# Fitting a minibinder to a Leptospiraceae anti-sigma factor antagonist

A protein surface that mixes oily and polar groups poses a chemical problem: a binder has to cover the hydrocarbon without stranding the polar atoms away from water. This site on an anti-sigma factor antagonist from a Leptospiraceae bacterium is such a surface, with leucines, alanines and a phenylalanine lying among serines and lysines.

Target sequence: MVEFEHINHPTHTIIALKGEVDLYGVGDLKKELMKYIEENKDSINSLAIDMSQLKYMDSSGIALMANLQKKVKAQGGKFYLLAVNEDIMNVLRLSALDSFFNIHESADALP

Starting 68-residue minibinder: SSKEILKKLQSLLREYLSQDPDDKDEEEQERLKREFREAQEEVKNMPDEDKEKFDKLAAAFIFLIDDD

The two are predicted to dock like this:
């Protein structure tokens, strides 16, 4: 089961993911995140997905991140992944998407 | 070979993700679905370790192309 919460930050919209993202839960996560982004499209200058509390993400979760990046960039915003651990980095490499994202260690490292 | 099929799946995924969402080509979408299904059939004869890699990569395709 995957949950997310908005983390207050002065200049970036930060959403922290918790739990596991896999094929069985990614559809619901997509619906909730796309709704959030659409409802807040005028206030989102940049969106960062914080993965520090994720236990697991498979390639369906990575594909969702790619869709989010396209959505945010189409609105003129910037997209980031935060705190990608080695297990998730391995999924990125398997998907050949490891250079596809702007990855930082934490919100403190964001420009 | 197993590596060739995995590389084909990676290429199909990148090809799908490179499409302009505002200018979707339905003929191209159907080609990608067909090639993915063909790759799934080839995986059935692979060693178990390669099947695991395919299964991990297949989740992205299933999510993206929606099995209607």

Nothing here was measured; all structures and outcomes are predictions.

The starting binder met the target with helices 1 and 3. Helix 1 lay along the target's Leu94 to Leu97 stretch and reached its Lys70, while helix 3 covered the region around target Ser59 and Ala63. A script chose the edits to the binder, and each variant was made from and compared with the incumbent, the best design so far.

## 1. K3E

With K3E, the binder was predicted to rank above the starting design. Neither lysine nor glutamate at this helix 1 position kept a steady hold on the target, and binder Leu13 lost its contact with target Ser95. The contacts did not explain the gain, but Glu3 was carried forward.

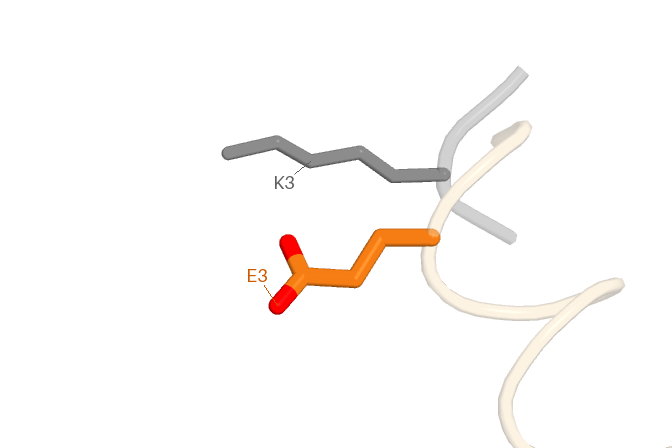
K3E, with the old side chain gray and the new one orange; target residues, blue in other close-ups, are too distant to be drawn. The close-ups each come from a single predicted structure, whose polar contacts are dashed; a bond that most other predictions lack is treated as absent in the text.

## 2. Q19M/A59E/F63L

Next to the incumbent, the Q19M/A59E/F63L variant was predicted to bind far worse, and it was dropped. On binder helix 3, Phe63 had nestled among target Val26, Lys30, Ser60, Ala63 and Leu64, and Ala59 had rested on target Ser60. The binder's loop residue Gln19 had only grazed target Lys70.

The variant could not be placed reliably on the target. Losing the aromatic ring or pushing a charge into the interface could have been responsible, but neither was tested alone.

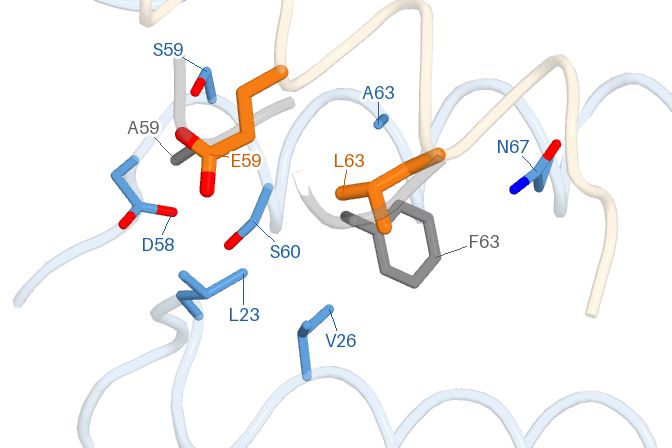
F63L and A59E, with target Leu23, Val26, Ser59, Ser60 and Ala63.

## 3. S2A/Y16K/A60I

The prediction for S2A/Y16K/A60I was enhanced affinity, and all three edits were kept. Binder Ala60, on helix 3, had touched target Ser59 and made a backbone hydrogen bond to it. Isoleucine reached further, meeting target Ser59, Ile62, Ala63 and Leu97. On helix 1, position 2 still had no steady contact, and Lys16 only brushed target Lys70.

Other contacts shifted: binder Leu17 gained target Phe100, for example, while binder Leu57 lost its backbone hydrogen bond to target Ser59. Extra hydrophobic burial by Ile60 was a plausible source of the gain, though the edits were not separated.

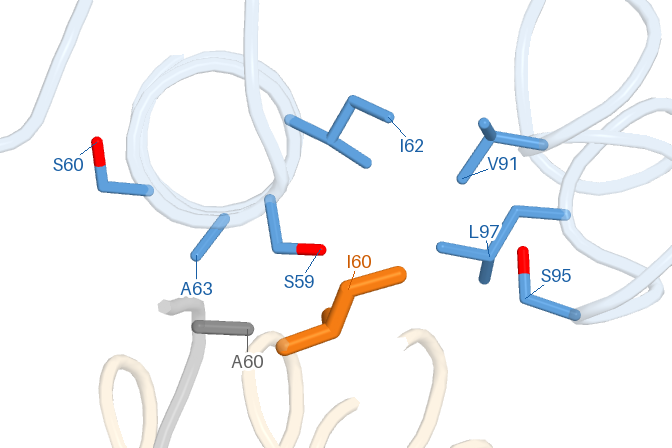
A60I, with target Ser59, Ile62, Ala63 and Leu97.

## 4. R14Q

With R14Q, the binder was expected to rank alongside the incumbent, which stayed. Arg14, on binder helix 1, had hydrogen-bonded to target Ser99 and the backbone of target Ala96. The shorter, neutral glutamine kept only the backbone bond, suggesting that the charge and the Ser99 link added little.

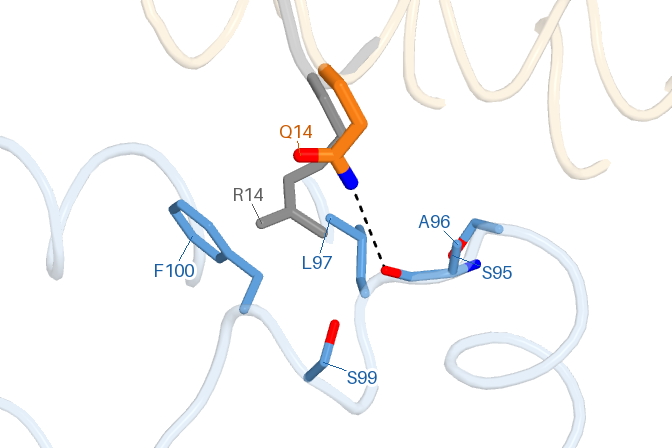
R14Q, with target Ala96, Leu97, Ser99 and Phe100.

## 5. L13I

Compared with the incumbent, the L13I variant was predicted to bind better, and Ile13 was adopted. Both isomers leaned from helix 1 against target Leu97, and binder Ile60 lost touch with target Ala63. Branching nearer the backbone may have improved the fit, but no new contact accounted for the result.

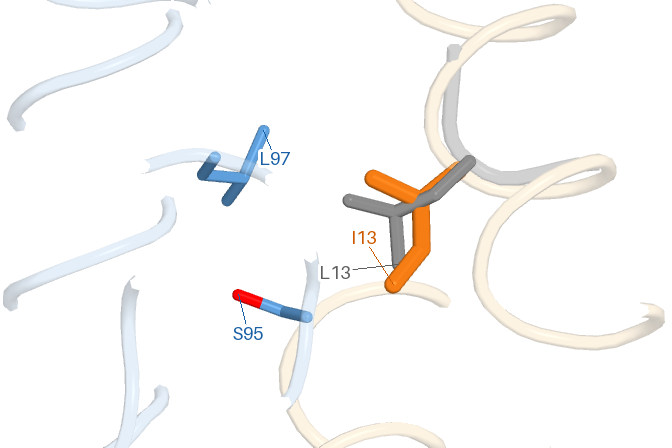
L13I, with target Ser95 and Leu97.

## 6. I13M/L57H/D67Y

The computed effect of I13M/L57H/D67Y was a large loss of affinity, so none of it was kept. Binder Met13 only skimmed target Ser95 and Leu97. On helix 3, His57 hydrogen-bonded to target Ser95 but gave up leucine's contact with target Leu94.

Binder Asp67 had formed a salt bridge with target Lys30 and a hydrogen bond with target Asn67. Tyrosine instead lay across target Lys30, Ala63, Leu64 and Asn67 and bonded to the backbone of target Ser60. Binder Leu17 also lost its hold on target Ala66 and Lys70. The new contacts apparently did not repay these losses, though no single edit could be blamed.

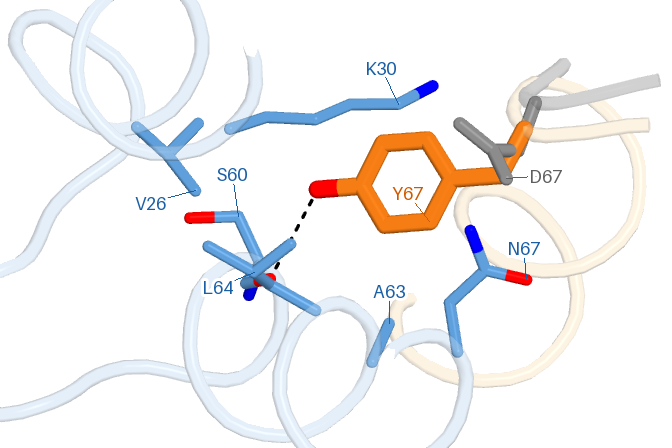
D67Y, with target Lys30, Ser60, Ala63, Leu64 and Asn67.

## 7. R14Q

With R14Q, now beside Ile13, the binder was predicted to rank level with the incumbent. Glutamine again held the backbone of target Ala96 and let go of target Ser99. The binder kept Arg14.

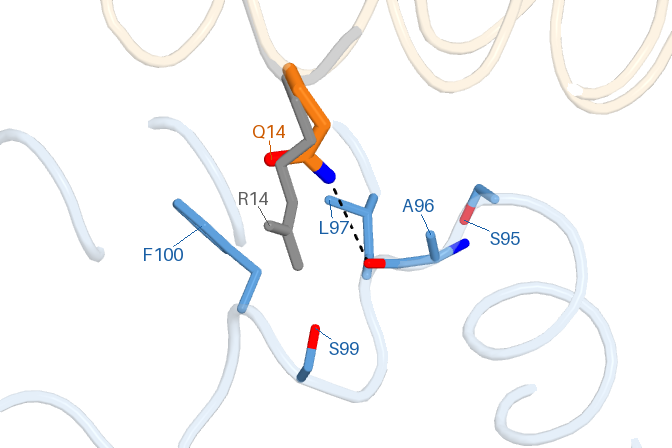
R14Q, with target Ser95, Ala96 and Ser99.

## 8. R14M

Next to the incumbent, the R14M variant was modelled as binding about equally well, and it was not adopted. Methionine traded arginine's hydrogen bonds for nonpolar contact with target Ala96 and Leu97, while binder Ile13 lost its contact with that leucine. Position 14 seemed able to use either polar or oily chemistry on this target loop.

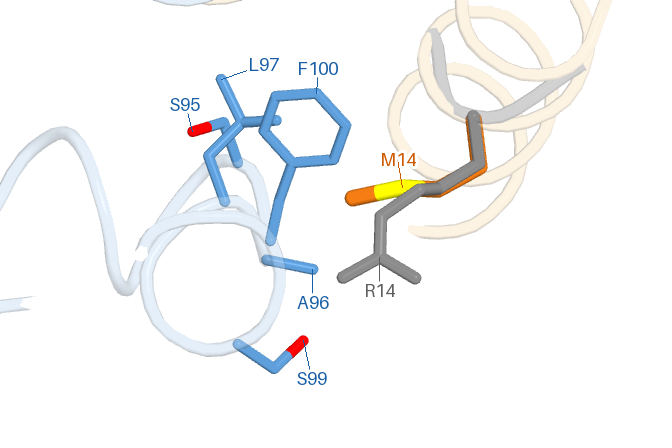
R14M, with target Ala96, Leu97 and Ser99.

## 9. Q10R/R14Q/L17V

Q10R/R14Q/L17V was predicted to be affinity-neutral, leaving the incumbent in place. On binder helix 1, Arg10 preserved glutamine's hydrogen bond to the backbone of target Leu94, and Gln14 bonded to the backbone of target Ser95 and Ala96. The smaller binder Val17 lost target Ala66 and Lys70, kept Phe100 and picked up Leu97.

Meanwhile, binder Ile60 lost target Leu97, and binder Lys16 came near the like charge of target Lys70. Gains and losses may have cancelled.

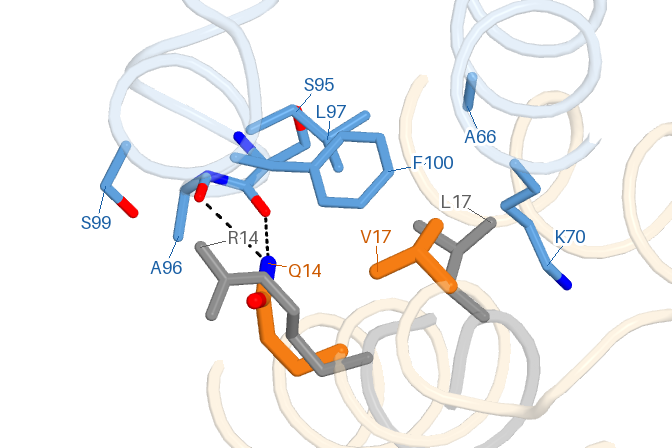
L17V and R14Q, with target Ala66, Lys70, Ala96, Leu97 and Phe100.

## 10. I60L

With I60L, the binder was predicted to rank below the incumbent, so Ile60 stayed. Leucine kept target Ile62 and gained Ala63, but no longer met target Ser59 or Leu97. Since the two side chains are equal in size and similarly oily, shape probably made the difference.

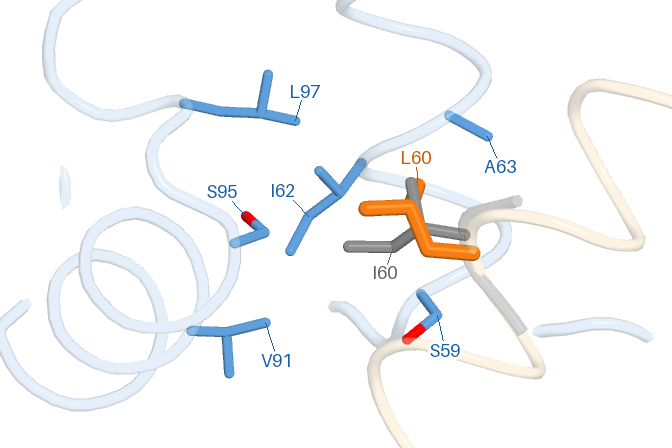
I60L, with target Ser59, Ile62, Ala63 and Leu97.

## 11. L57Y

Against the incumbent, the L57Y variant was expected to bind far worse, and it was discarded. Binder Leu57 had sat against target Leu94 and Ser95; with tyrosine, no trustworthy arrangement of the complex emerged. The long, rigid side chain may have been too big for that space.

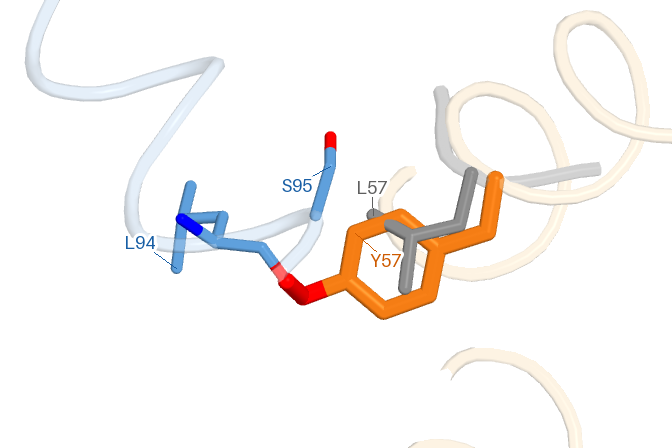
L57Y, with target Leu94 and Ser95.

## 12. R14I/Q19W/K53Y

The prediction for R14I/Q19W/K53Y was sharply reduced affinity, and the incumbent stood. Binder Ile14 lacked arginine's hydrogen bonds and, unlike methionine, scarcely reached target Ala96 and Leu97. Binder Trp19 retained the loop's backbone hydrogen bond to target Lys70, although binder Leu17 lost its own. On helix 3, Tyr53 touched target Leu94 just as lysine had.

A looser grip at position 14 may have contributed, but its effect could not be separated from that of the new aromatics.

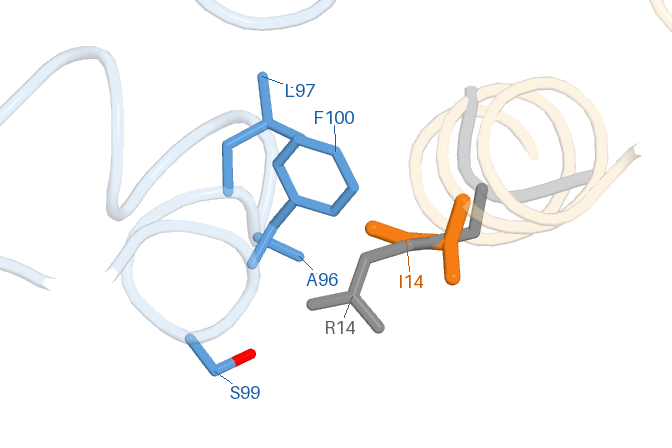
R14I, with target Ala96, Leu97, Ser99 and Phe100.

## 13. A59T

With A59T, the binder's predicted rank was about that of the incumbent, and Ala59 remained. Alanine had hardly reached target Ser59, whereas threonine, small and polar like its partners, settled against target Ser59 and Ser60. Binder Phe63 gained target Val26, but binder Leu17 lost its backbone bond to target Lys70, perhaps offsetting the added contact.

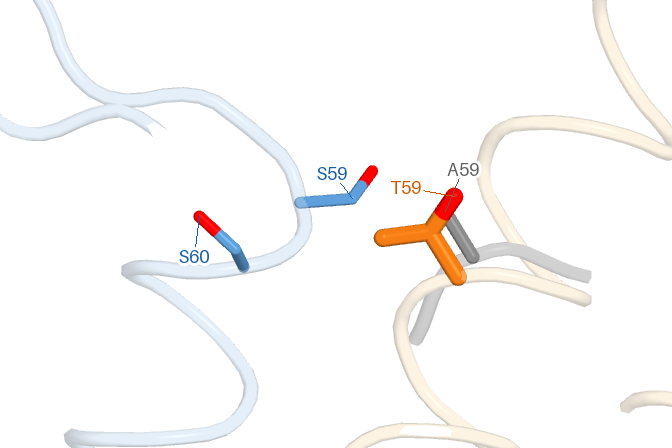
A59T, with target Ser59 and Ser60.

## 14. L57V

Next to the incumbent, the L57V variant was predicted to bind better, and it became the new incumbent. Valine touched target Leu94 and Ser95 just as leucine had, so the contacts alone did not explain the gain. A tight space favoring a compact side chain would fit this result, along with the losses for tyrosine and the histidine-containing variant.

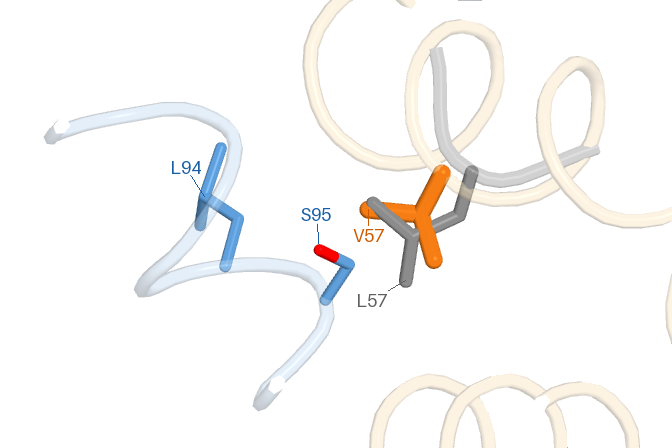
L57V, with target Leu94 and Ser95.

## 15. K56Y

K56Y was computed to be affinity-reducing and was not kept. Binder Lys56, on helix 3, had made a backbone hydrogen bond to target Ser59. Tyrosine preserved it, added hydrogen bonds to the backbone of target Met57 and Ser59, and pressed against target Asp58, Ser59, Ile62 and Val91.

These richer contacts left the loss unexplained. Strain, or the cost of stripping water from polar groups, may have outweighed them.

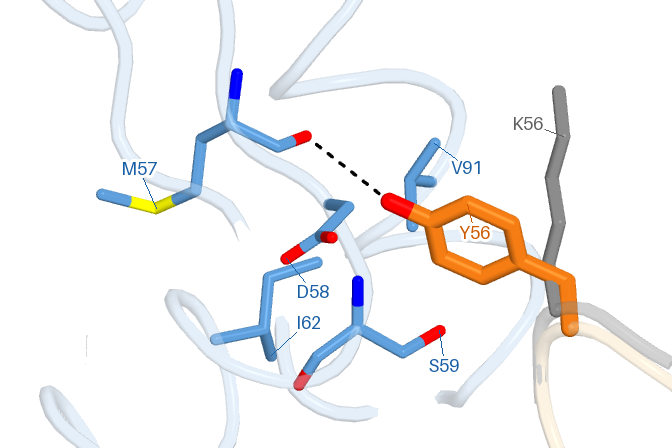
K56Y, with target Met57, Asp58, Ser59, Ile62 and Val91.

## 16. R14Q

With R14Q on the Val57 background, the binder was expected to rank alongside the incumbent. Here binder Arg14 had bonded to target Ser99 and rested on target Phe100. Glutamine bonded to the backbone of target Ala96 instead, an apparently even trade, and arginine stayed.

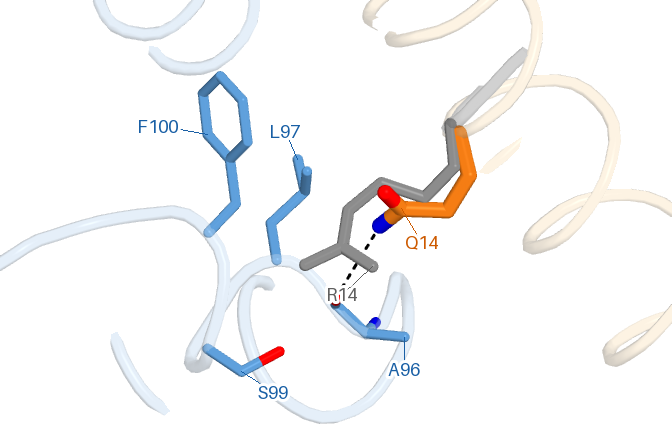
R14Q, with target Ala96, Ser99 and Phe100.

## 17. D66E

Compared with the incumbent, the D66E variant was predicted to bind about equally well, and it was not adopted. This helix 3 position had no lasting target contact before or after, and the charge was unchanged, so the target probably saw little difference.

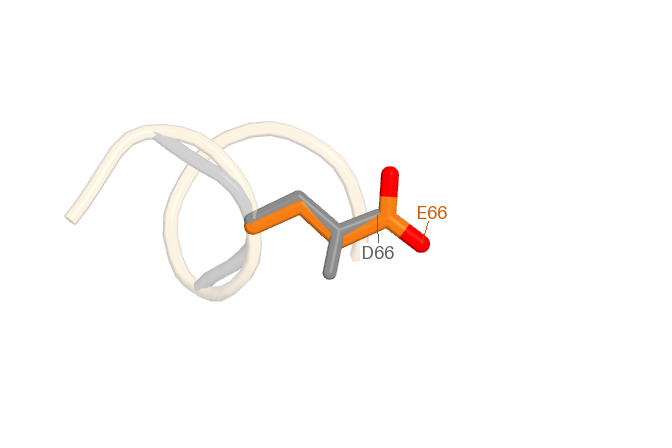
D66E, with no target residue near enough to be drawn.

## 18. L17W

The modelled effect of L17W was reduced affinity, so Leu17 stayed. Tryptophan preserved leucine's contacts with target Ala66, Lys70 and Phe100 and added a hydrogen bond to the Ala66 backbone. Binder Arg14 lost its bond to target Ser99, but R14Q had shed that without penalty. The bulk of the indole ring seemed a likelier cause.

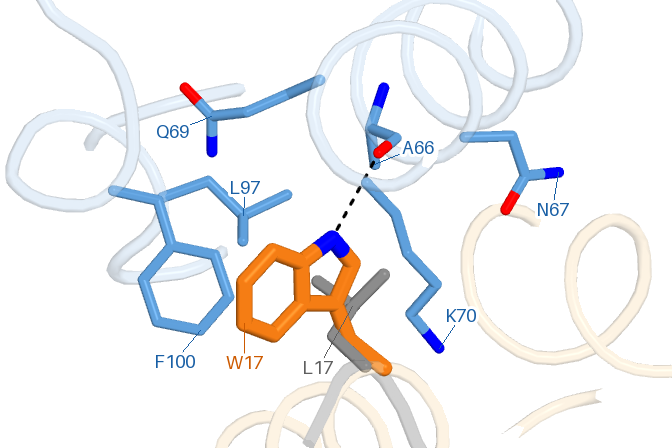
L17W, with target Ala66, Lys70, Leu97 and Phe100.

## 19. L17F

With L17F, the binder was predicted to rank far below the incumbent, which was retained. Phenylalanine touched target Ala66, Leu97 and Phe100 and kept the backbone bond to target Lys70, but no longer lay against that lysine. Binder Arg14 again lost target Ser99.

Flat rings apparently suited this spot less well than leucine. Tryptophan's hydrogen bond and retained packing against target Lys70 may explain why the larger ring cost less.

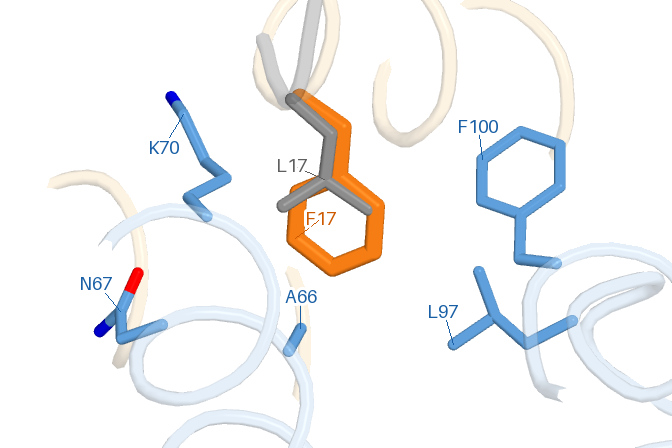
L17F, with target Ala66, Lys70, Leu97 and Phe100.

## The final design

The best design was variant 14, carrying S2A/K3E/L13I/Y16K/L57V/A60I. It was predicted to bind far better than the start, with a confidently modelled interface.

Final sequence: SAEEILKKLQSLIREKLSQDPDDKDEEEQERLKREFREAQEEVKNMPDEDKEKFDKVAAIFIFLIDDD

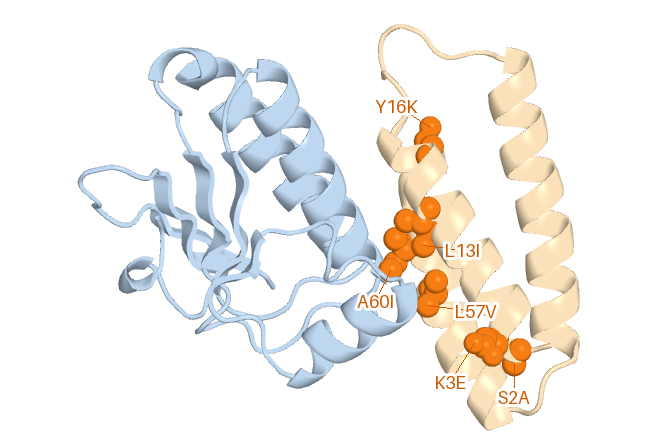
The final complex, with the target pale blue, the binder pale orange and the side chains that differ from the start as orange spheres.

## What this target wants from a binder

The predictions favored branched aliphatic side chains of particular shapes. On binder helix 1, these were Ile13 against target Leu97, and Leu17 against target Ala66, Lys70 and Phe100. On helix 3, they were Val57 against target Leu94 and Ser95, and Ile60 against target Ser59, Ile62 and Leu97. The aromatic binder Phe63 covered target Leu23, Ser59 and Ser60, though it was never changed alone.

Polar contacts surrounded this core. Binder Gln10 bonded to the backbone of target Leu94, the binder's backbone held target Ser59 and Lys70, and binder Asp67 paired with target Lys30; their individual worth was not isolated. Binder position 14 accepted arginine, glutamine or methionine, and position 59 alanine or threonine.

The predictions disfavored leucine at binder position 60 and the aromatic rings tried at 17, 56 and 57, even where a ring added hydrogen bonds. At this site they favored a close aliphatic fit over extra bulk.